# Editing an antibody Fv against a bacterial thermonuclease family protein

Target, a bacterial thermonuclease family protein: MSSTAPSNSENDLYTYKAKITSVYDGDTVTANVDLGFKTWAHGEKIRLYRINTPEVRGVERPQGLISRDWLREKLMDKEVLIRTVRDKKGKYGRYLAEIFLDGVNINEQLVEEGLAEYKEY

Starting Fv, numbered sequentially along each chain: VH: EVKLVESGGGLVKPGGSLKLSCAASGFTFSSYAMSWVRQSPEKRLEWVAEVGFIRNRKYYPDTVTGRFTISRDNAKNILYLEMSSLRSEDTAMYYCTRTAQLKILVRVFDYWGQGTLVTVSA VL: DILLTQSPASLSASVGETVTITCRASENAGFFIAWYQQKQGKSPQLLVYNVDELLEGVPSRFSGSGSDTQFSLKINTLQPEDFGTYYCQHYFLRRYTFGGGTKLEIK

All structures and effects described here are a model's predictions, plausible but untested by experiment.

## Heavy-chain I104L+R107L and light-chain L93F

The first design, heavy-chain I104L+R107L with light-chain L93F, is predicted to bind more weakly than the starting Fv. In CDR-H3, heavy-chain I104 rests against target loop residues T53, P54, L115, A116 and E117, and leucine keeps all but L115. Heavy-chain L107 gains target G114, while light-chain F93 adds target I66 and W70. These contacts do not explain the setback, and the starting Fv remains the baseline.

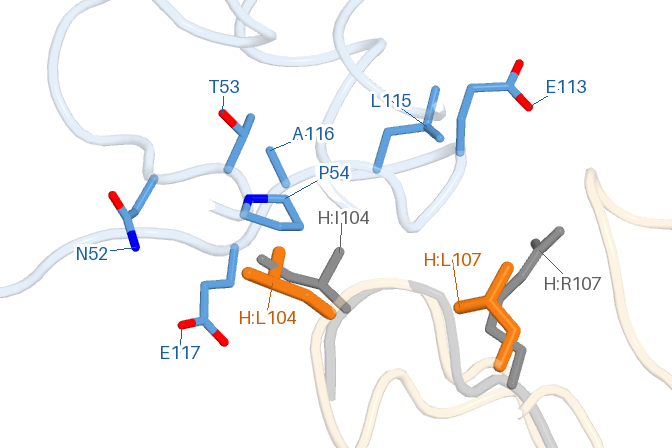
Heavy-chain I104L+R107L near target P54, E113 and L115, with old side chains gray, new ones orange and target residues blue. These views use one predicted model apiece and draw its polar contacts as dashes; the discussion ignores those that don't recur across predictions.

## Heavy-chain R55F

With heavy-chain R55F alone, the modelled interaction gets stronger. This CDR-H2 arginine formed a salt bridge with target E108. Phenylalanine instead lies across target V104, E108, Q109 and E112, and the heavy-chain backbone at 54 and 55 gains hydrogen bonds to E112.

Glutamate and glutamine have nonpolar stems, and covering these while seating the loop is probably worth more than an exposed charge pair. The replacement joins the baseline.

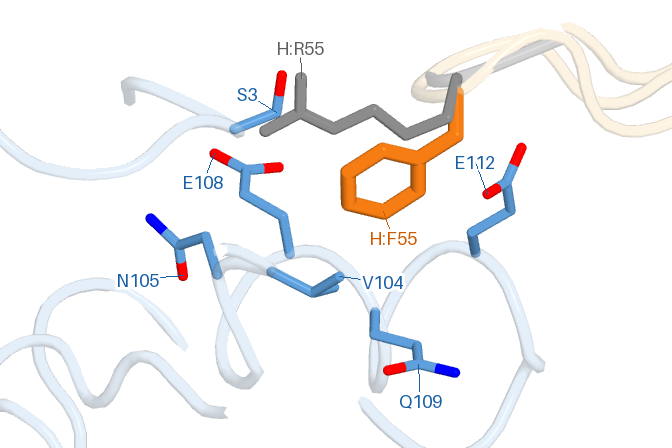
Heavy-chain R55F beside target V104, E108, Q109 and E112.

## Heavy-chain F53Y+I54M+F55N

Heavy-chain F53Y+I54M+F55N is predicted to destabilize the complex greatly. Heavy-chain Y53 keeps its backbone bond to target E112, but M54 and N55 both come away from the target. The isoleucine had covered target E108, V111 and E112, so CDR-H2 loses its nonpolar grip on this helix. New hydrogen bonds and a salt bridge elsewhere apparently cannot compensate.

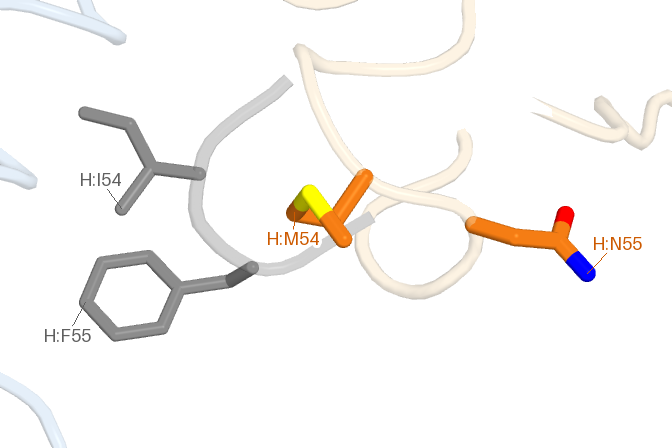
Heavy-chain I54M+F55N, with the old binder laid onto the new pose and no target residue close enough to draw.

## Heavy-chain F55Q+R57H+Q101Y

The modelled interaction weakens with heavy-chain F55Q+R57H+Q101Y. Heavy-chain Q55 hydrogen-bonds to the backbone of target N105 but gives up the ring's broad coverage, a plausible cost. Heavy-chain H57 meets target V104, which the arginine only skimmed. In CDR-H3, Y101 trades a hydrogen bond to the target backbone at A116 for one at E112.

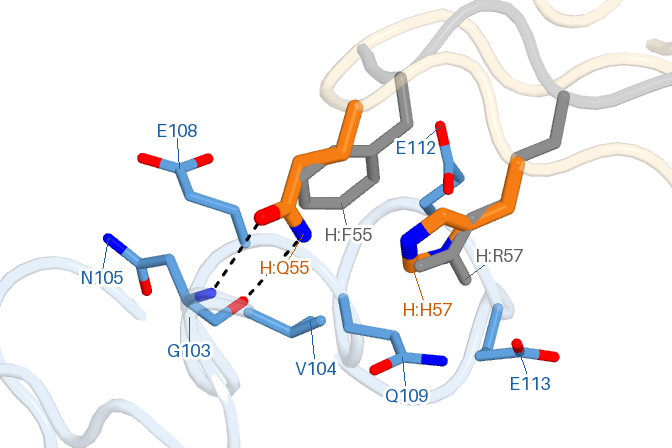
Heavy-chain F55Q+R57H near target V104, N105 and E112.

## Heavy-chain I54Y+I104P+L105Y

Next comes heavy-chain I54Y+I104P+L105Y, which is predicted to bind far more weakly. The model cannot place this Fv reliably, so the new contacts are unknown. All the replaced residues were interface aliphatics, including heavy-chain L105, which touches target Q63 and I66 and shares a backbone hydrogen bond with G114. Proline may distort CDR-H3, or the tyrosines may fit poorly.

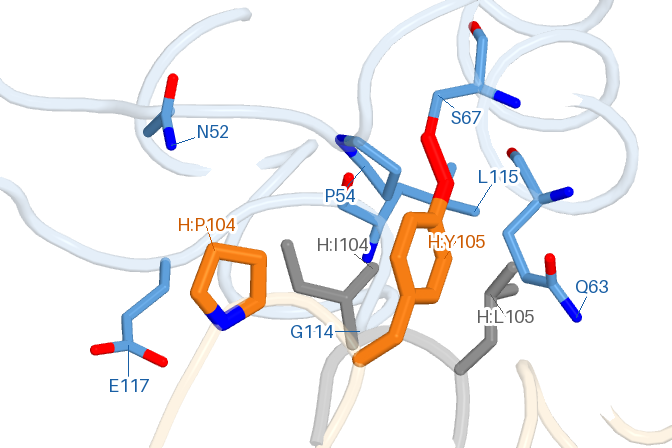
Heavy-chain I104P+L105Y with target P54, Q63, G114 and L115.

## Heavy-chain F55T+Q101I and light-chain F32N

Combining heavy-chain F55T+Q101I with light-chain F32N is predicted to destabilize the complex. Heavy-chain T55 hydrogen-bonds to target E112 but no longer covers V104 or E108. Heavy-chain I101 stays against target G114 without glutamine's bond to A116. In CDR-L1, light-chain N32 loses the ring's contact with target I66. Shedding aromatic surface on both chains is a likely cause.

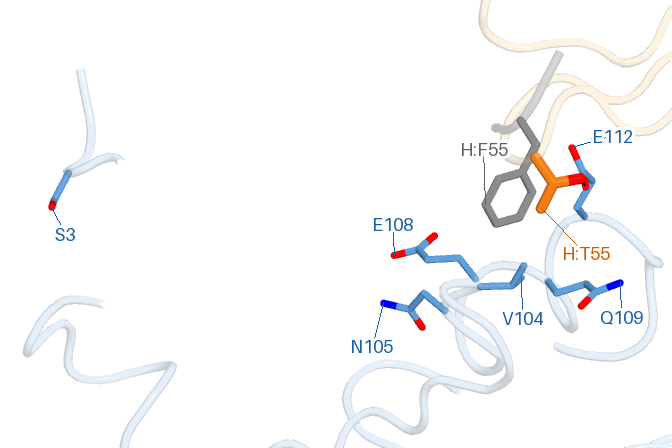
Heavy-chain F55T beside target V104, E108, Q109 and E112.

## Heavy-chain G52Y

Heavy-chain G52Y makes the modelled interaction weaker. Tyrosine presses against target E112, which glycine hardly reached, and heavy-chain R57 forms a salt bridge there. However, heavy-chain residues 53, 54 and 55 all lose their backbone hydrogen bonds to that glutamate. Glycine probably leaves the room, or allows the loop shape, that these bonds require.

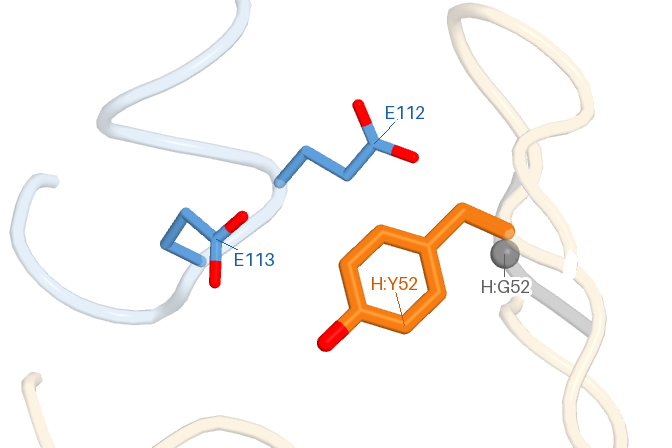
Heavy-chain G52Y next to target E112 and E113.

## Heavy-chain F55W and light-chain F32T+F92K

The design carrying heavy-chain F55W and light-chain F32T+F92K is predicted to bind much more weakly. Tryptophan keeps phenylalanine's contacts and adds target N105, although heavy-chain F53 and I54 lose their backbone bonds to target E112. Light-chain F32 and F92 both leaned on target I66, and neither polar substitute holds on to the target. Uncovering that hydrophobic side chain and loosening CDR-H2 could both contribute.

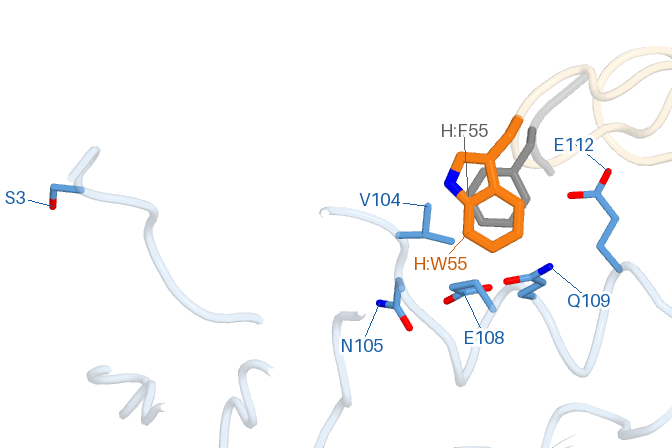
Heavy-chain F55W beside target V104, N105, E108 and E112.

## Heavy-chain F55M+R57L+L105V

Heavy-chain F55M+R57L+L105V is predicted to destabilize the complex. Heavy-chain M55 reaches the same target residues as phenylalanine, and L57 settles against target E112. Heavy-chain V105 keeps leucine's contacts and adds target L115. The contacts offer no clear explanation, though a flexible methionine or shorter valine might fit less snugly.

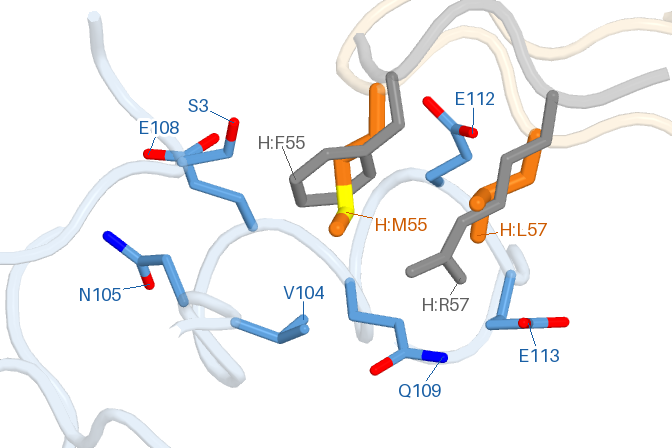
Heavy-chain F55M+R57L near target V104, E108, Q109 and E112.

## Heavy-chain F53K+R57Y+I104T

After heavy-chain F53K+R57Y+I104T, the modelled interaction is essentially unchanged, and the baseline stays. Heavy-chain K53 preserves the backbone bond to target E112, and Y57 is as peripheral as the arginine was. Heavy-chain T104 loses target T53 and A116 but hydrogen-bonds to E117, perhaps an even trade of nonpolar contact for polar.

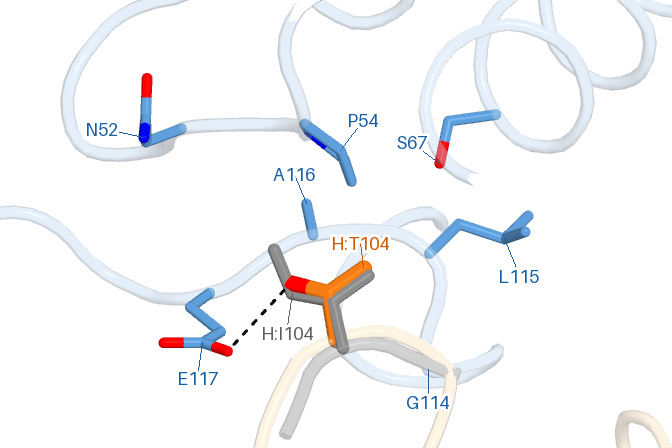
Heavy-chain I104T among target P54, L115, A116 and E117.

## Heavy-chain G52N+L105P and light-chain R94K

Predicted binding is far weaker for heavy-chain G52N+L105P with light-chain R94K, and no dependable binding position emerges. Each replacement offers a possible reason. Asparagine could crowd CDR-H2 near target E112, and proline lacks the amide hydrogen that may serve the bond to target G114. Lysine may not reproduce light-chain R94's links to the target's E112 backbone and E113 side chain.

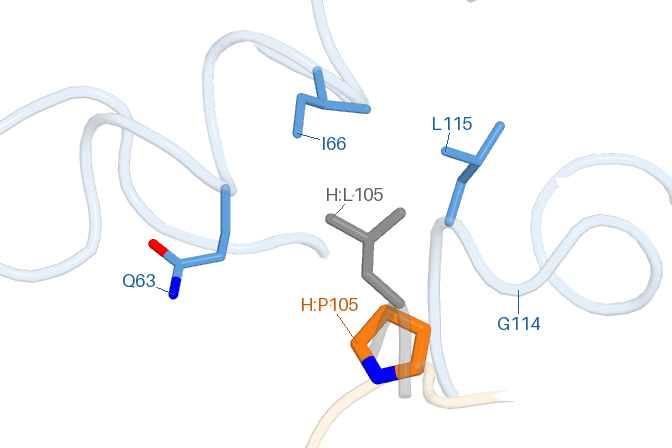
Heavy-chain L105P near target Q63, I66 and G114, with the variant laid onto the earlier design's pose.

## Heavy-chain I54D+I104K and light-chain F31T

Heavy-chain I54D+I104K with light-chain F31T is predicted to destabilize the complex severely, again leaving the Fv's placement uncertain. In the baseline pose, aspartate would face target E108 and E112, inviting repulsion, and lysine would bring a charge near target P54 and L115. Threonine removes the light-chain ring that touched target P62 and Q63. Their separate costs are unknown.

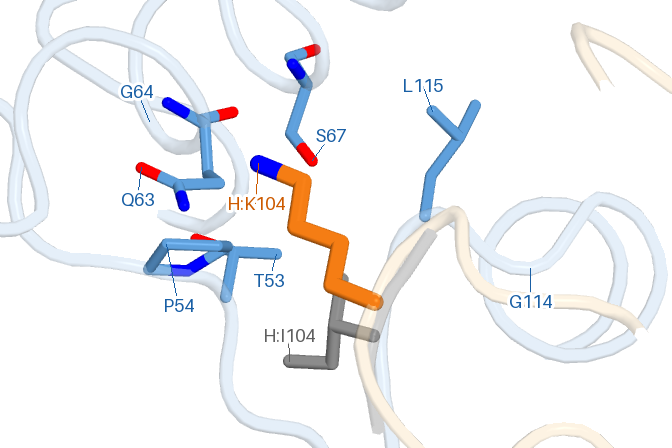
Heavy-chain I104K near target T53, P54 and L115, with the variant laid onto the earlier design's pose.

## Heavy-chain R57T and light-chain G30M+R95K

Heavy-chain R57T with light-chain G30M+R95K is predicted to bind more tightly. Where arginine only grazed the target, heavy-chain T57 makes a backbone hydrogen bond to target E112, and nearby Y59 gains a bond to target E113. Light-chain M30 reaches target P62 and I66, a nonpolar patch that glycine left untouched. Light-chain position 95 stays out of contact.

Either the added bonds or the methionine could account for the gain. All three replacements enter the baseline.

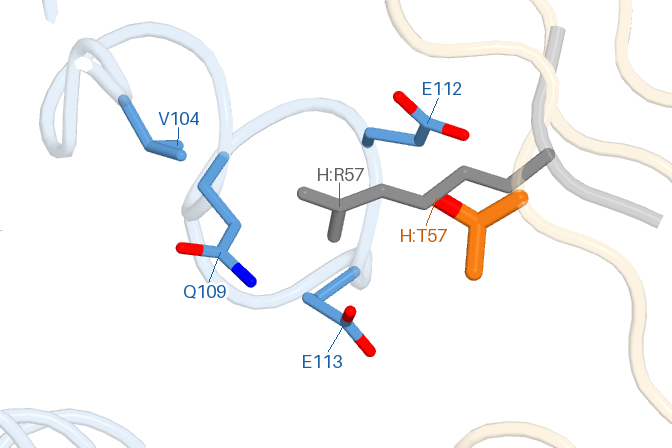
Heavy-chain R57T near target Q109, E112 and E113.

## Heavy-chain F55Y+N56L+L105F

The modelled interaction gets much weaker with heavy-chain F55Y+N56L+L105F. Heavy-chain Y55 hydrogen-bonds to the backbone of target N105, but its ring no longer covers E108, Q109 or E112. Heavy-chain L56 remains marginal. Heavy-chain F105 adds target P54 and L115, while heavy-chain I54 loses target V111 and I104 loses target T53. The larger side chains may be nudging both loops out of place.

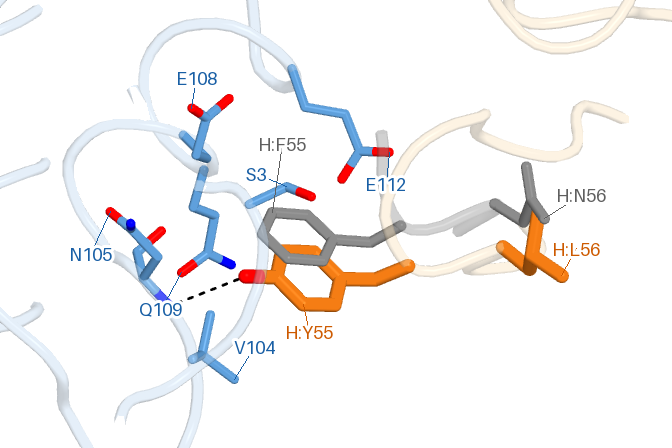
Heavy-chain F55Y+N56L near target V104, N105 and E112.

## Heavy-chain F55D+Y59N+I104T

Heavy-chain F55D+Y59N+I104T is predicted to bind more weakly. Heavy-chain D55 swaps the ring's coverage for a negative charge close to target E112, and N59 loses tyrosine's bond to target E113. Heavy-chain T104 bonds to target E117 as before. Because that threonine appeared in a design with no net change, the CDR-H2 replacements are the likelier cause.

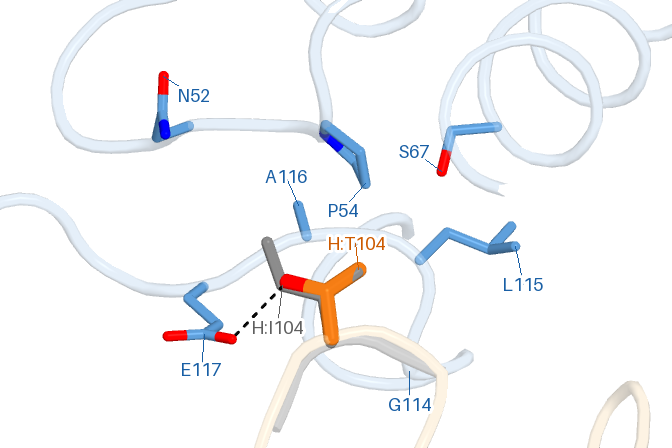
Heavy-chain I104T beside target P54, L115 and E117.

## Heavy-chain Q101I+R107T and light-chain L55F

Together, heavy-chain Q101I+R107T and light-chain L55F are predicted to stabilize the complex, and they are carried forward. Heavy-chain I101 keeps target G114 but loses the hydrogen bond to A116, and T107 gives up arginine's bond to the target backbone at E112. Light-chain position 55 is away from the target throughout, and light-chain R94 loses its salt bridge to target E113.

The gain may be indirect, since heavy-chain F53, N56 and Y59 all make new contacts with target E112 or E113. Q101I also appeared in a design predicted to be weaker, so it cannot be credited alone.

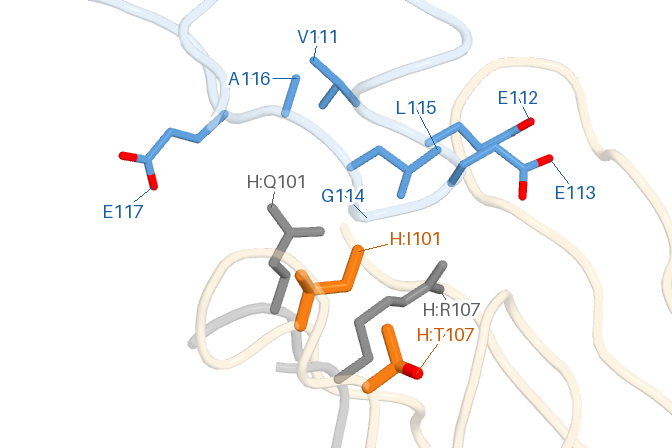
Heavy-chain Q101I+R107T near target E112, G114 and A116.

## What this target wants from a binder

The best design carries heavy-chain R55F+R57T+Q101I+R107T and light-chain G30M+L55F+R95K. It is predicted to bind far more tightly than the starting Fv, with a confidently modelled interface.

Final sequence: VH: EVKLVESGGGLVKPGGSLKLSCAASGFTFSSYAMSWVRQSPEKRLEWVAEVGFIFNTKYYPDTVTGRFTISRDNAKNILYLEMSSLRSEDTAMYYCTRTAILKILVTVFDYWGQGTLVTVSA VL: DILLTQSPASLSASVGETVTITCRASENAMFFIAWYQQKQGKSPQLLVYNVDELFEGVPSRFSGSGSDTQFSLKINTLQPEDFGTYYCQHYFLRKYTFGGGTKLEIK

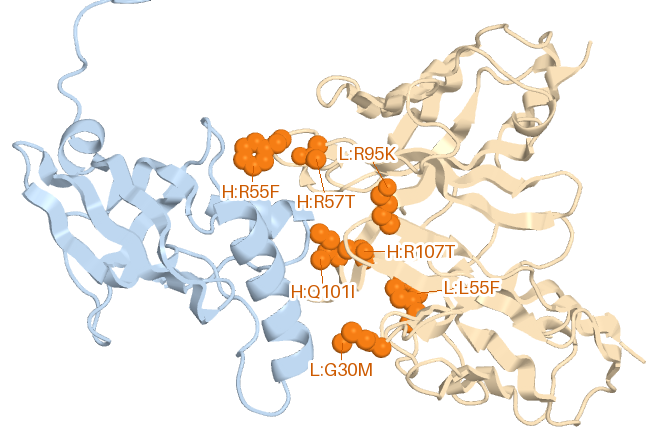
The final complex, with the target pale blue, the binder pale orange and side chains that differ from the start as orange spheres.

The predictions favor a CDR-H2 that wraps target E112 in hydrogen bonds, mostly from its backbone, while heavy-chain I54 and F55 cover the surrounding helix. Phenylalanine at 55 beats arginine directly, and no design replacing it improves. Heavy-chain glycine at 52 appears to leave the necessary room, threonine fits at 57, and tyrosine at 59 reaches target E113.

In CDR-H3, the predictions favor medium-sized aliphatic side chains along the target loop from G114 to E117: heavy-chain I101, I104 and L105, with the last also bonding to the G114 backbone. Threonine seems tolerable at 104. Light-chain M30, F31, F32 and F92 provide nonpolar cover for target P62, Q63 and I66, while light-chain R94 bonds to the target backbone at E112.

The predictions argue against bulk at heavy-chain 52 and, less directly, against acidic residues at heavy-chain 54 or 55, proline at heavy-chain 104 or 105, and polar substitutes for the light-chain phenylalanines at the interface. Although this target surface is rich in glutamate, the modelled gains come with close fit and hydrogen bonding, even as salt bridges are lost.